Scientist: A lone tryptophan sits among the strands of this site. The target is a putative restriction endonuclease domain-containing protein from Gordonia: MKVLPEFEVVLNADYRPTIRVPDLVVCRRNAGGRSLVARDVLLAVEIVSPSSRRVDHVTKREEYAAAGIQDYWIVDLDREVRLTALTLTKDGYDEVAATGEFFSDKPFPMRLDLHSLTT

The starting binder is this nanobody: QVQLQESGGGLVQAGGSLRLSCTASGRTSSSMILGWFRQAPGKDREFVAAIVGREVGTDNAGSVKGRFTISRDNAKNTVYLQMNSLKPEDTAVYYCAALVFTVGGEVDLKIYWGQGTQVTVSS

Colleague: Every structure and every effect on binding here comes from computation rather than experiment. Numbering runs sequentially along each chain, without an antibody scheme. Initially, the binder's CDR3 loop covers that tryptophan, Trp73, while CDR2 lies beside the target's Glu6. Each step modifies the incumbent, the best design so far.

Scientist: How does I33V+R54T+G57I+D108T fare?

Colleague: It comes out ahead in the prediction and becomes the incumbent. In CDR2, Thr54 keeps arginine's backbone hydrogen bond to target Glu6 and adds another hydrogen bond. Ile57 joins CDR1's Val33 against target Ile47, supplying nonpolar surface that glycine lacks, and CDR3's Thr108 rests on target Arg111. No single replacement can take the credit.

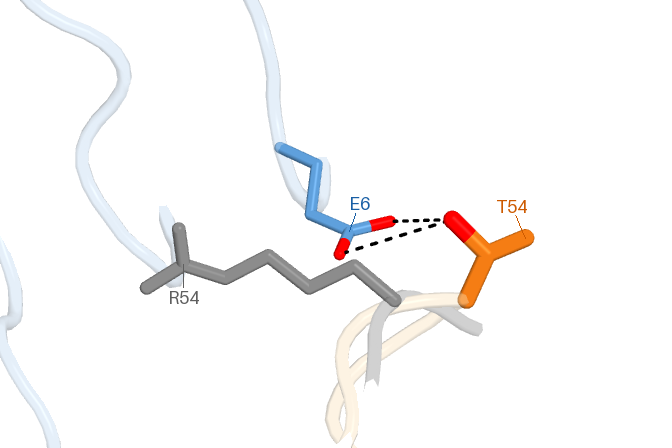
R54T beside target Glu6, with the old binder overlaid on the new pose, the old side chain gray, the new orange and the target blue. In every panel, a dashed line is a polar contact in that particular model; the discussion ignores those that don't recur across predictions.

Scientist: What about F101Q, in CDR3?

Colleague: It is predicted to be severely damaging, and no reliable pose emerges. Phenylalanine covers the target's Leu24, Val45 and Trp73, and a polar amide probably suits that hydrophobic patch poorly.

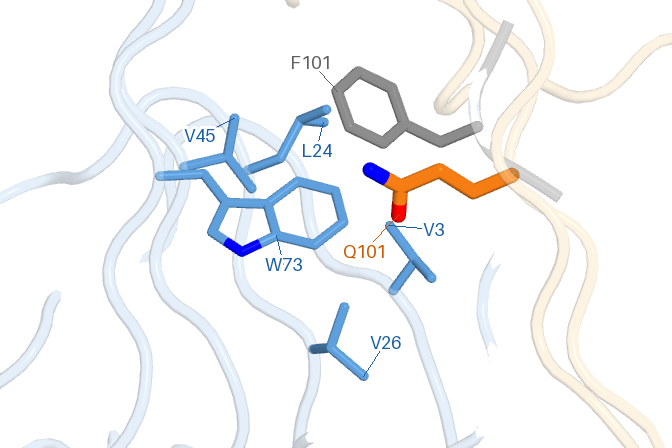
F101Q with target Leu24, Val45 and Trp73.

Scientist: And V107I+I111L, further along that loop?

Colleague: The pair is expected to help and is carried forward. Ile107, one carbon larger, keeps valine's contacts and also reaches target Trp73, perhaps filling a gap. Leu111 meets target Val81 and Leu114 just as isoleucine does. Both retain their backbone hydrogen bonds to the target.

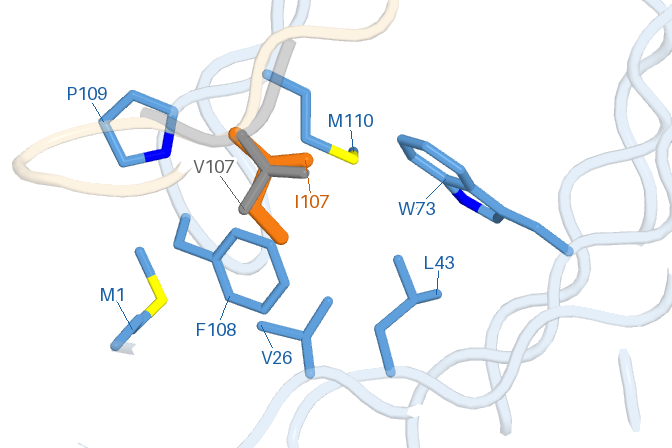
V107I with target Val26, Trp73 and Phe108.

Scientist: What happens with G53I+I57L+G105R+L111Y?

Colleague: That comes out far behind in the prediction. Ile53 gains target Pro5, but Leu57 gives up isoleucine's contacts with target Ile47 and Ser49, and framework Asp44 loses its salt bridge to target Arg79. Arg105 remains peripheral and Tyr111 keeps leucine's partners. The losses may matter, though their effects cannot be separated.

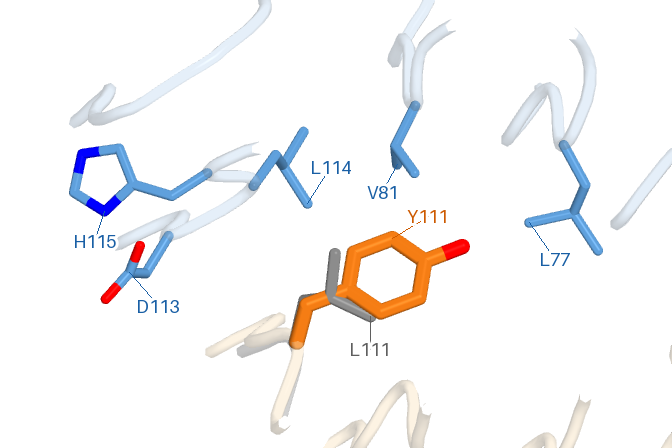
L111Y with target Val81, Asp113 and Leu114.

Scientist: Suppose the replacement is just L111W.

Colleague: It is expected to hurt. Tryptophan keeps leucine's contacts and adds target Leu77, while framework Phe47 loses target Asp78. The large ring may fit awkwardly despite touching more.

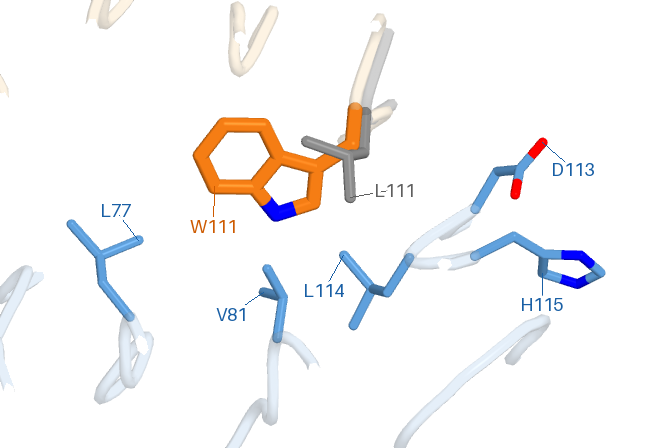
L111W with target Leu77, Val81 and Leu114.

Scientist: How about S31T+L99F?

Colleague: This step is predicted to be damaging. CDR1's Thr31 keeps serine's partners, and CDR3's Phe99 touches target Leu77 as well as Val81. However, framework Arg45 loses its hold on target Arg79 and Leu117, so the added bulk may disturb neighbouring contacts.

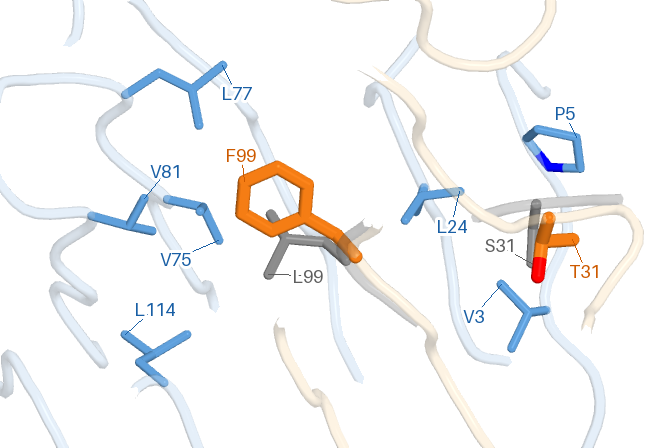
L99F+S31T with target Val3, Pro5, Leu77 and Val81.

Scientist: What does E55R+I107V do?

Colleague: It comes out about level in the prediction, so the incumbent stays. In CDR2, Arg55 replaces a negative charge near the target's Glu6 and Asp23 and forms a salt bridge with the latter. Meanwhile, Val107 no longer reaches target Trp73. A gain and a loss may be cancelling.

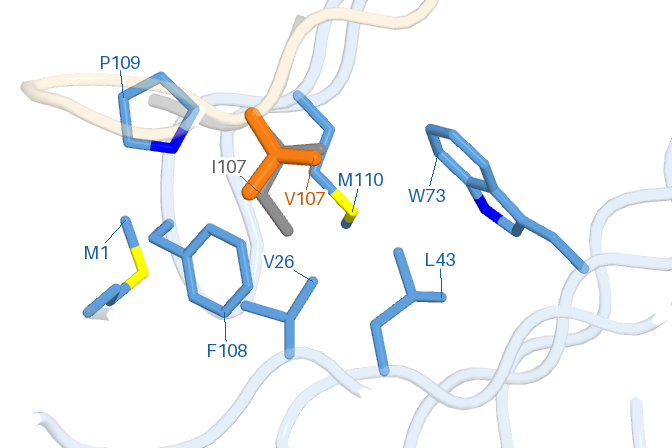
I107V with target Val26, Trp73 and Phe108.

Scientist: And L99D?

Colleague: It is expected to hurt badly, and the binder cannot be placed with confidence. Leucine lies against target Val81. Burying a carboxylate there would probably strip away its water without offering a compensating partner.

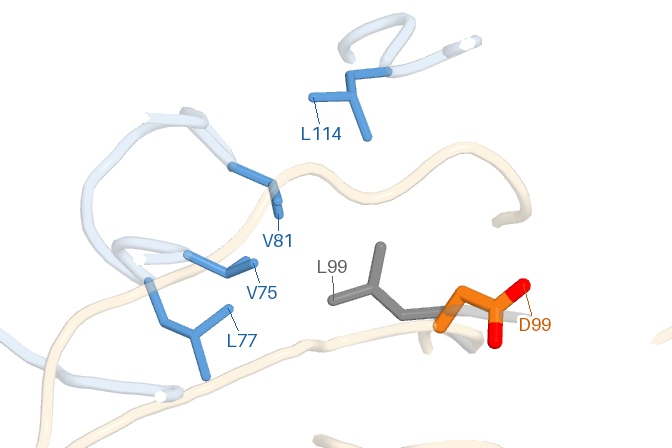
L99D overlaid on the earlier pose, with target Val75, Leu77 and Val81.

Scientist: Where does A50D+V103G land?

Colleague: Far behind in the prediction, with no dependable pose. CDR2's Ala50 only grazes target Leu77, whereas CDR3's Val103 covers target Met1, Lys2, Val3 and Val26. The cause could be a charge beside nonpolar surface, the loss of valine's packing, or both.

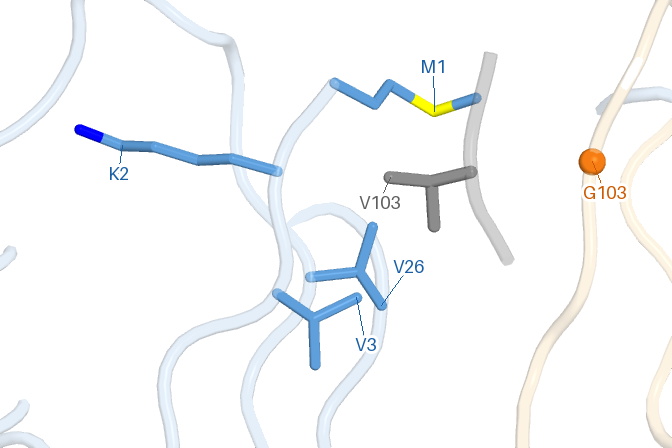
V103G overlaid on the earlier pose, with target Met1, Lys2, Val3 and Val26.

Scientist: What about E55R alone?

Colleague: It is predicted to be advantageous and joins the incumbent. Where glutamate faces like charges, arginine makes a salt bridge to target Asp23 and a hydrogen bond to the backbone of target Ile47. Charge complementarity is the likely benefit. Since the same replacement only draws level alongside I107V, the predictions also favor isoleucine over valine at binder position 107.

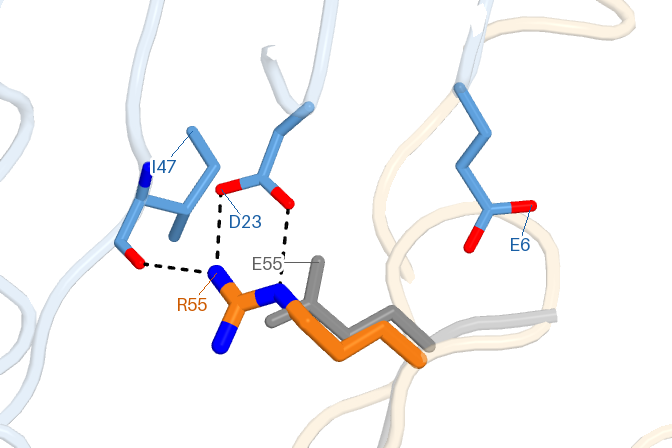
E55R with target Glu6, Asp23 and Ile47.

Scientist: How does S31L+D59N+I107P compare?

Colleague: It is predicted to be tolerated, without gain, and is not kept. Leu31 and Asn59 make little or no contact. Pro107 loses target Val26 and Trp73 and, having no amide hydrogen, the backbone bond to target Pro109. The binder's Met32 newly meets target Leu24, Val45 and Ile47, which may compensate.

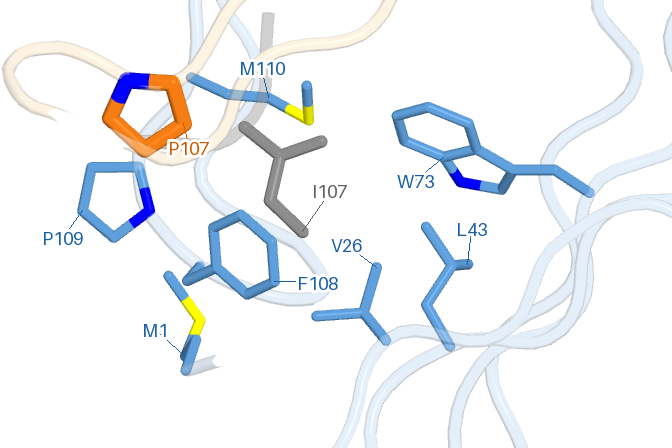
I107P with target Trp73, Phe108, Pro109 and Met110.

Scientist: And D59S+F101V+I107F?

Colleague: The prediction is essentially unchanged, as is the incumbent. Ser59 makes no lasting contact. Val101 trades phenylalanine's broad patch for target Val3, while Phe107 extends to target Val3 and Leu43 and still covers Trp73. A larger side chain at one position may offset a smaller one nearby.

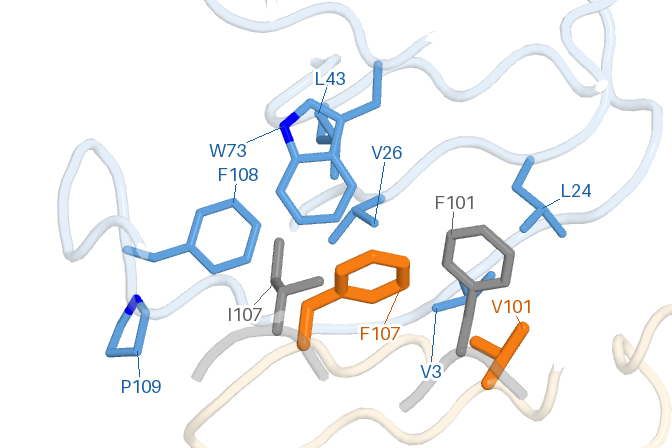
I107F+F101V with target Val3, Leu24, Leu43 and Trp73.

Scientist: What comes of S31Y+L109I+L111F?

Colleague: Together they are expected to hurt. Tyr31 gains packing against target Pro5 and Leu24, and Phe111 adds a backbone bond to target Leu117. But CDR3's Ile109, branched closer to the backbone than leucine, loses target Leu114, and framework Arg45 and Tyr95 let go of Leu117. Those losses may outweigh the gains.

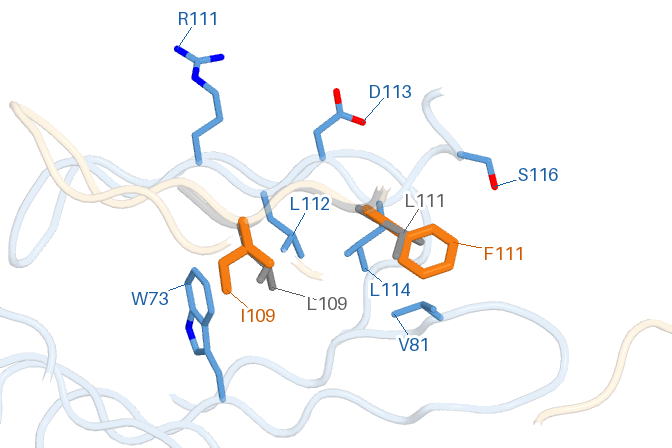
L109I+L111F with target Trp73, Val81, Leu112 and Leu114.

Scientist: Take T58S+T108Y+L109R+K110R.

Colleague: It comes out behind in the prediction, and the pose shifts. Arg109 still touches target Trp73 but loses leucine's backbone bonds to target Arg111 and Asp113. Arg110 forfeits lysine's salt bridge to that aspartate. Tyr108 stays marginal, and Ser58 gains a backbone bond to target Ser51. Disrupted strand pairing is a plausible cause.

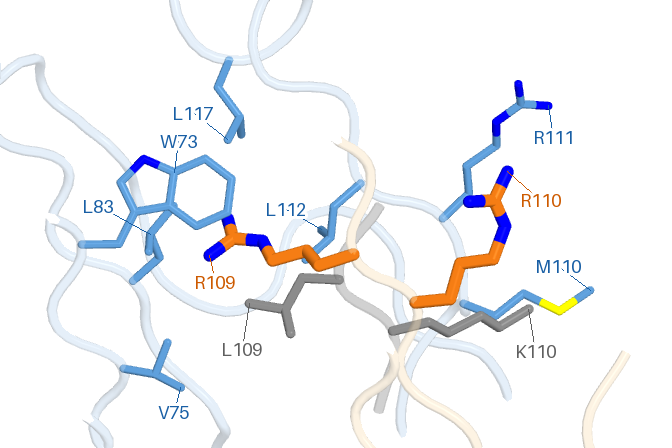
L109R+K110R with target Trp73, Leu83, Arg111 and Leu112.

Scientist: Back in CDR2, what about G53S+T54I?

Colleague: The pair is predicted to be damaging. Ser53 gains packing and a backbone bond with target Glu6, but Ile54 keeps only its backbone bond to that residue. Losing threonine's hydroxyl, a good partner for a carboxylate, may be the cost, although this step does not isolate it.

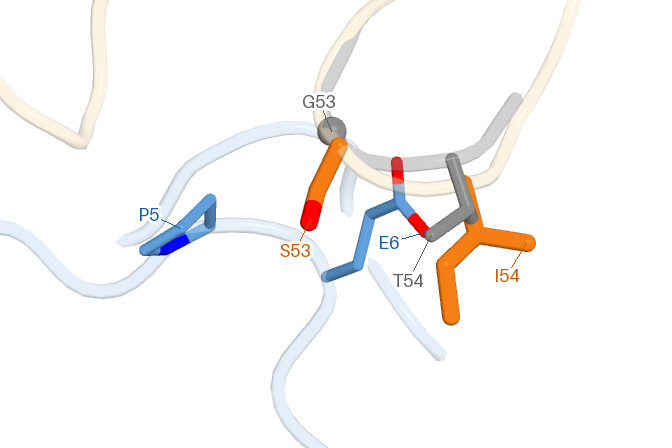
G53S+T54I with target Pro5 and Glu6.

Scientist: And V52T+G53H+F101L?

Colleague: That comes out ahead in the prediction and becomes the incumbent. Thr52 gives up valine's contact with target Ile47 and hydrogen-bonds to target Glu6. His53, replacing a barely engaged glycine, leans on target Pro5 and adds a backbone bond to Glu6. Leu101 covers less than phenylalanine, touching target Val3 and Leu24. The new polar contacts may explain the gain, but the credit belongs to the set.

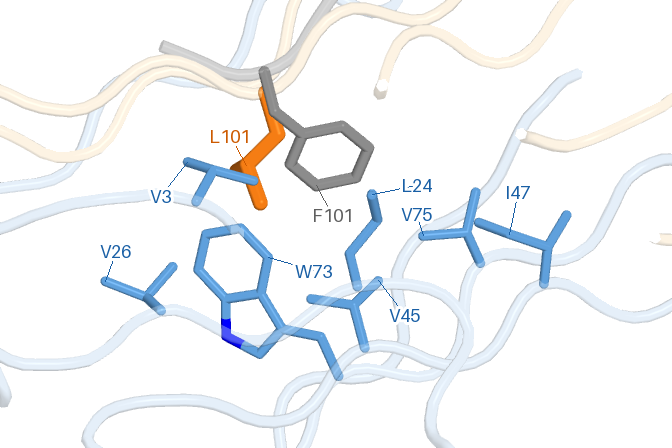
F101L with target Val3, Leu24, Val45 and Trp73.

Scientist: How does S30T+D59L+L101R+L111Y fare?

Colleague: It is expected to hurt severely, leaving no trustworthy pose. The binder's Ser30 and Asp59 scarcely engage the target, whereas Leu101 and Leu111 both lie on hydrophobic patches. Arginine at 101 is suspect, given glutamine's result there, but Tyr111 also appears in another heavily disfavored design.

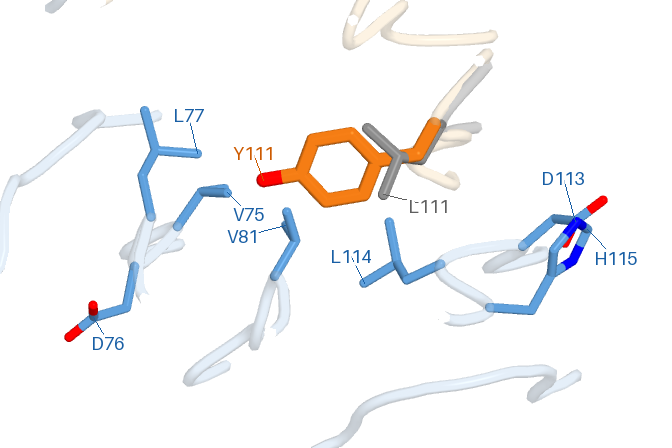
L111Y overlaid on the earlier pose, with target Leu77, Val81 and Leu114.

Scientist: Which design is best overall?

Colleague: The one carrying I33V+V52T+G53H+R54T+E55R+G57I+F101L+V107I+D108T+I111L. It comes out far ahead of the start in the prediction, with a confidently modelled interface. Its sequence is: QVQLQESGGGLVQAGGSLRLSCTASGRTSSSMVLGWFRQAPGKDREFVAAITHTRVITDNAGSVKGRFTISRDNAKNTVYLQMNSLKPEDTAVYYCAALVLTVGGEITLKLYWGQGTQVTVSS

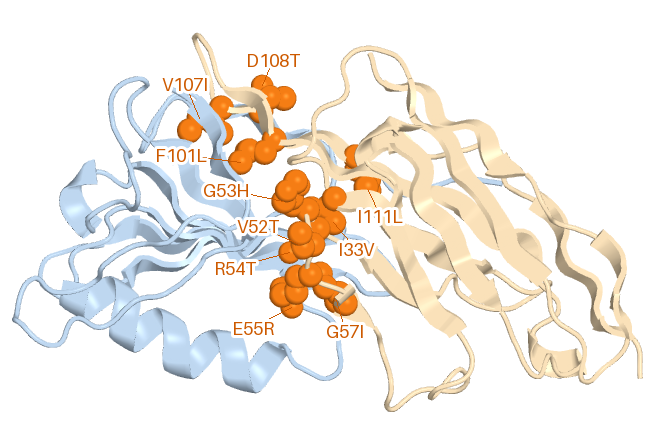
The final complex, with the target pale blue, the binder pale orange and side chains that differ from the start as orange spheres.

Scientist: So what does this target want from a binder?

Colleague: The predictions favor a CDR3 whose backbone pairs with the target's Pro109, Arg111 and Asp113. From that stretch, the binder's Ile107 and Leu109 cover target Trp73, and Leu111 covers target Val81 and Leu114. The binder's Glu106 and Lys110 add salt bridges, while nonpolar side chains at 99, 101 and 103 extend the packing.

In CDR2, they favor hydrogen-bond donors facing target Glu6, such as threonines at 52 and 54, an arginine at 55 for target Asp23, and an isoleucine at 57 against target Ile47. Most of these arrive in groups, so arginine has the clearest support. Framework contacts with target Arg79 and Leu117 also seem worth preserving.

They disfavor polar or charged side chains at binder positions 99 and 101 and, less certainly, arginine at 109, glycine at 103 or aspartate at 50. Every design with an aromatic residue at 111 falls behind, though only tryptophan is tried alone. Size looks more negotiable at 101 and 107, provided the side chains stay nonpolar and the hydrophobic patch stays covered.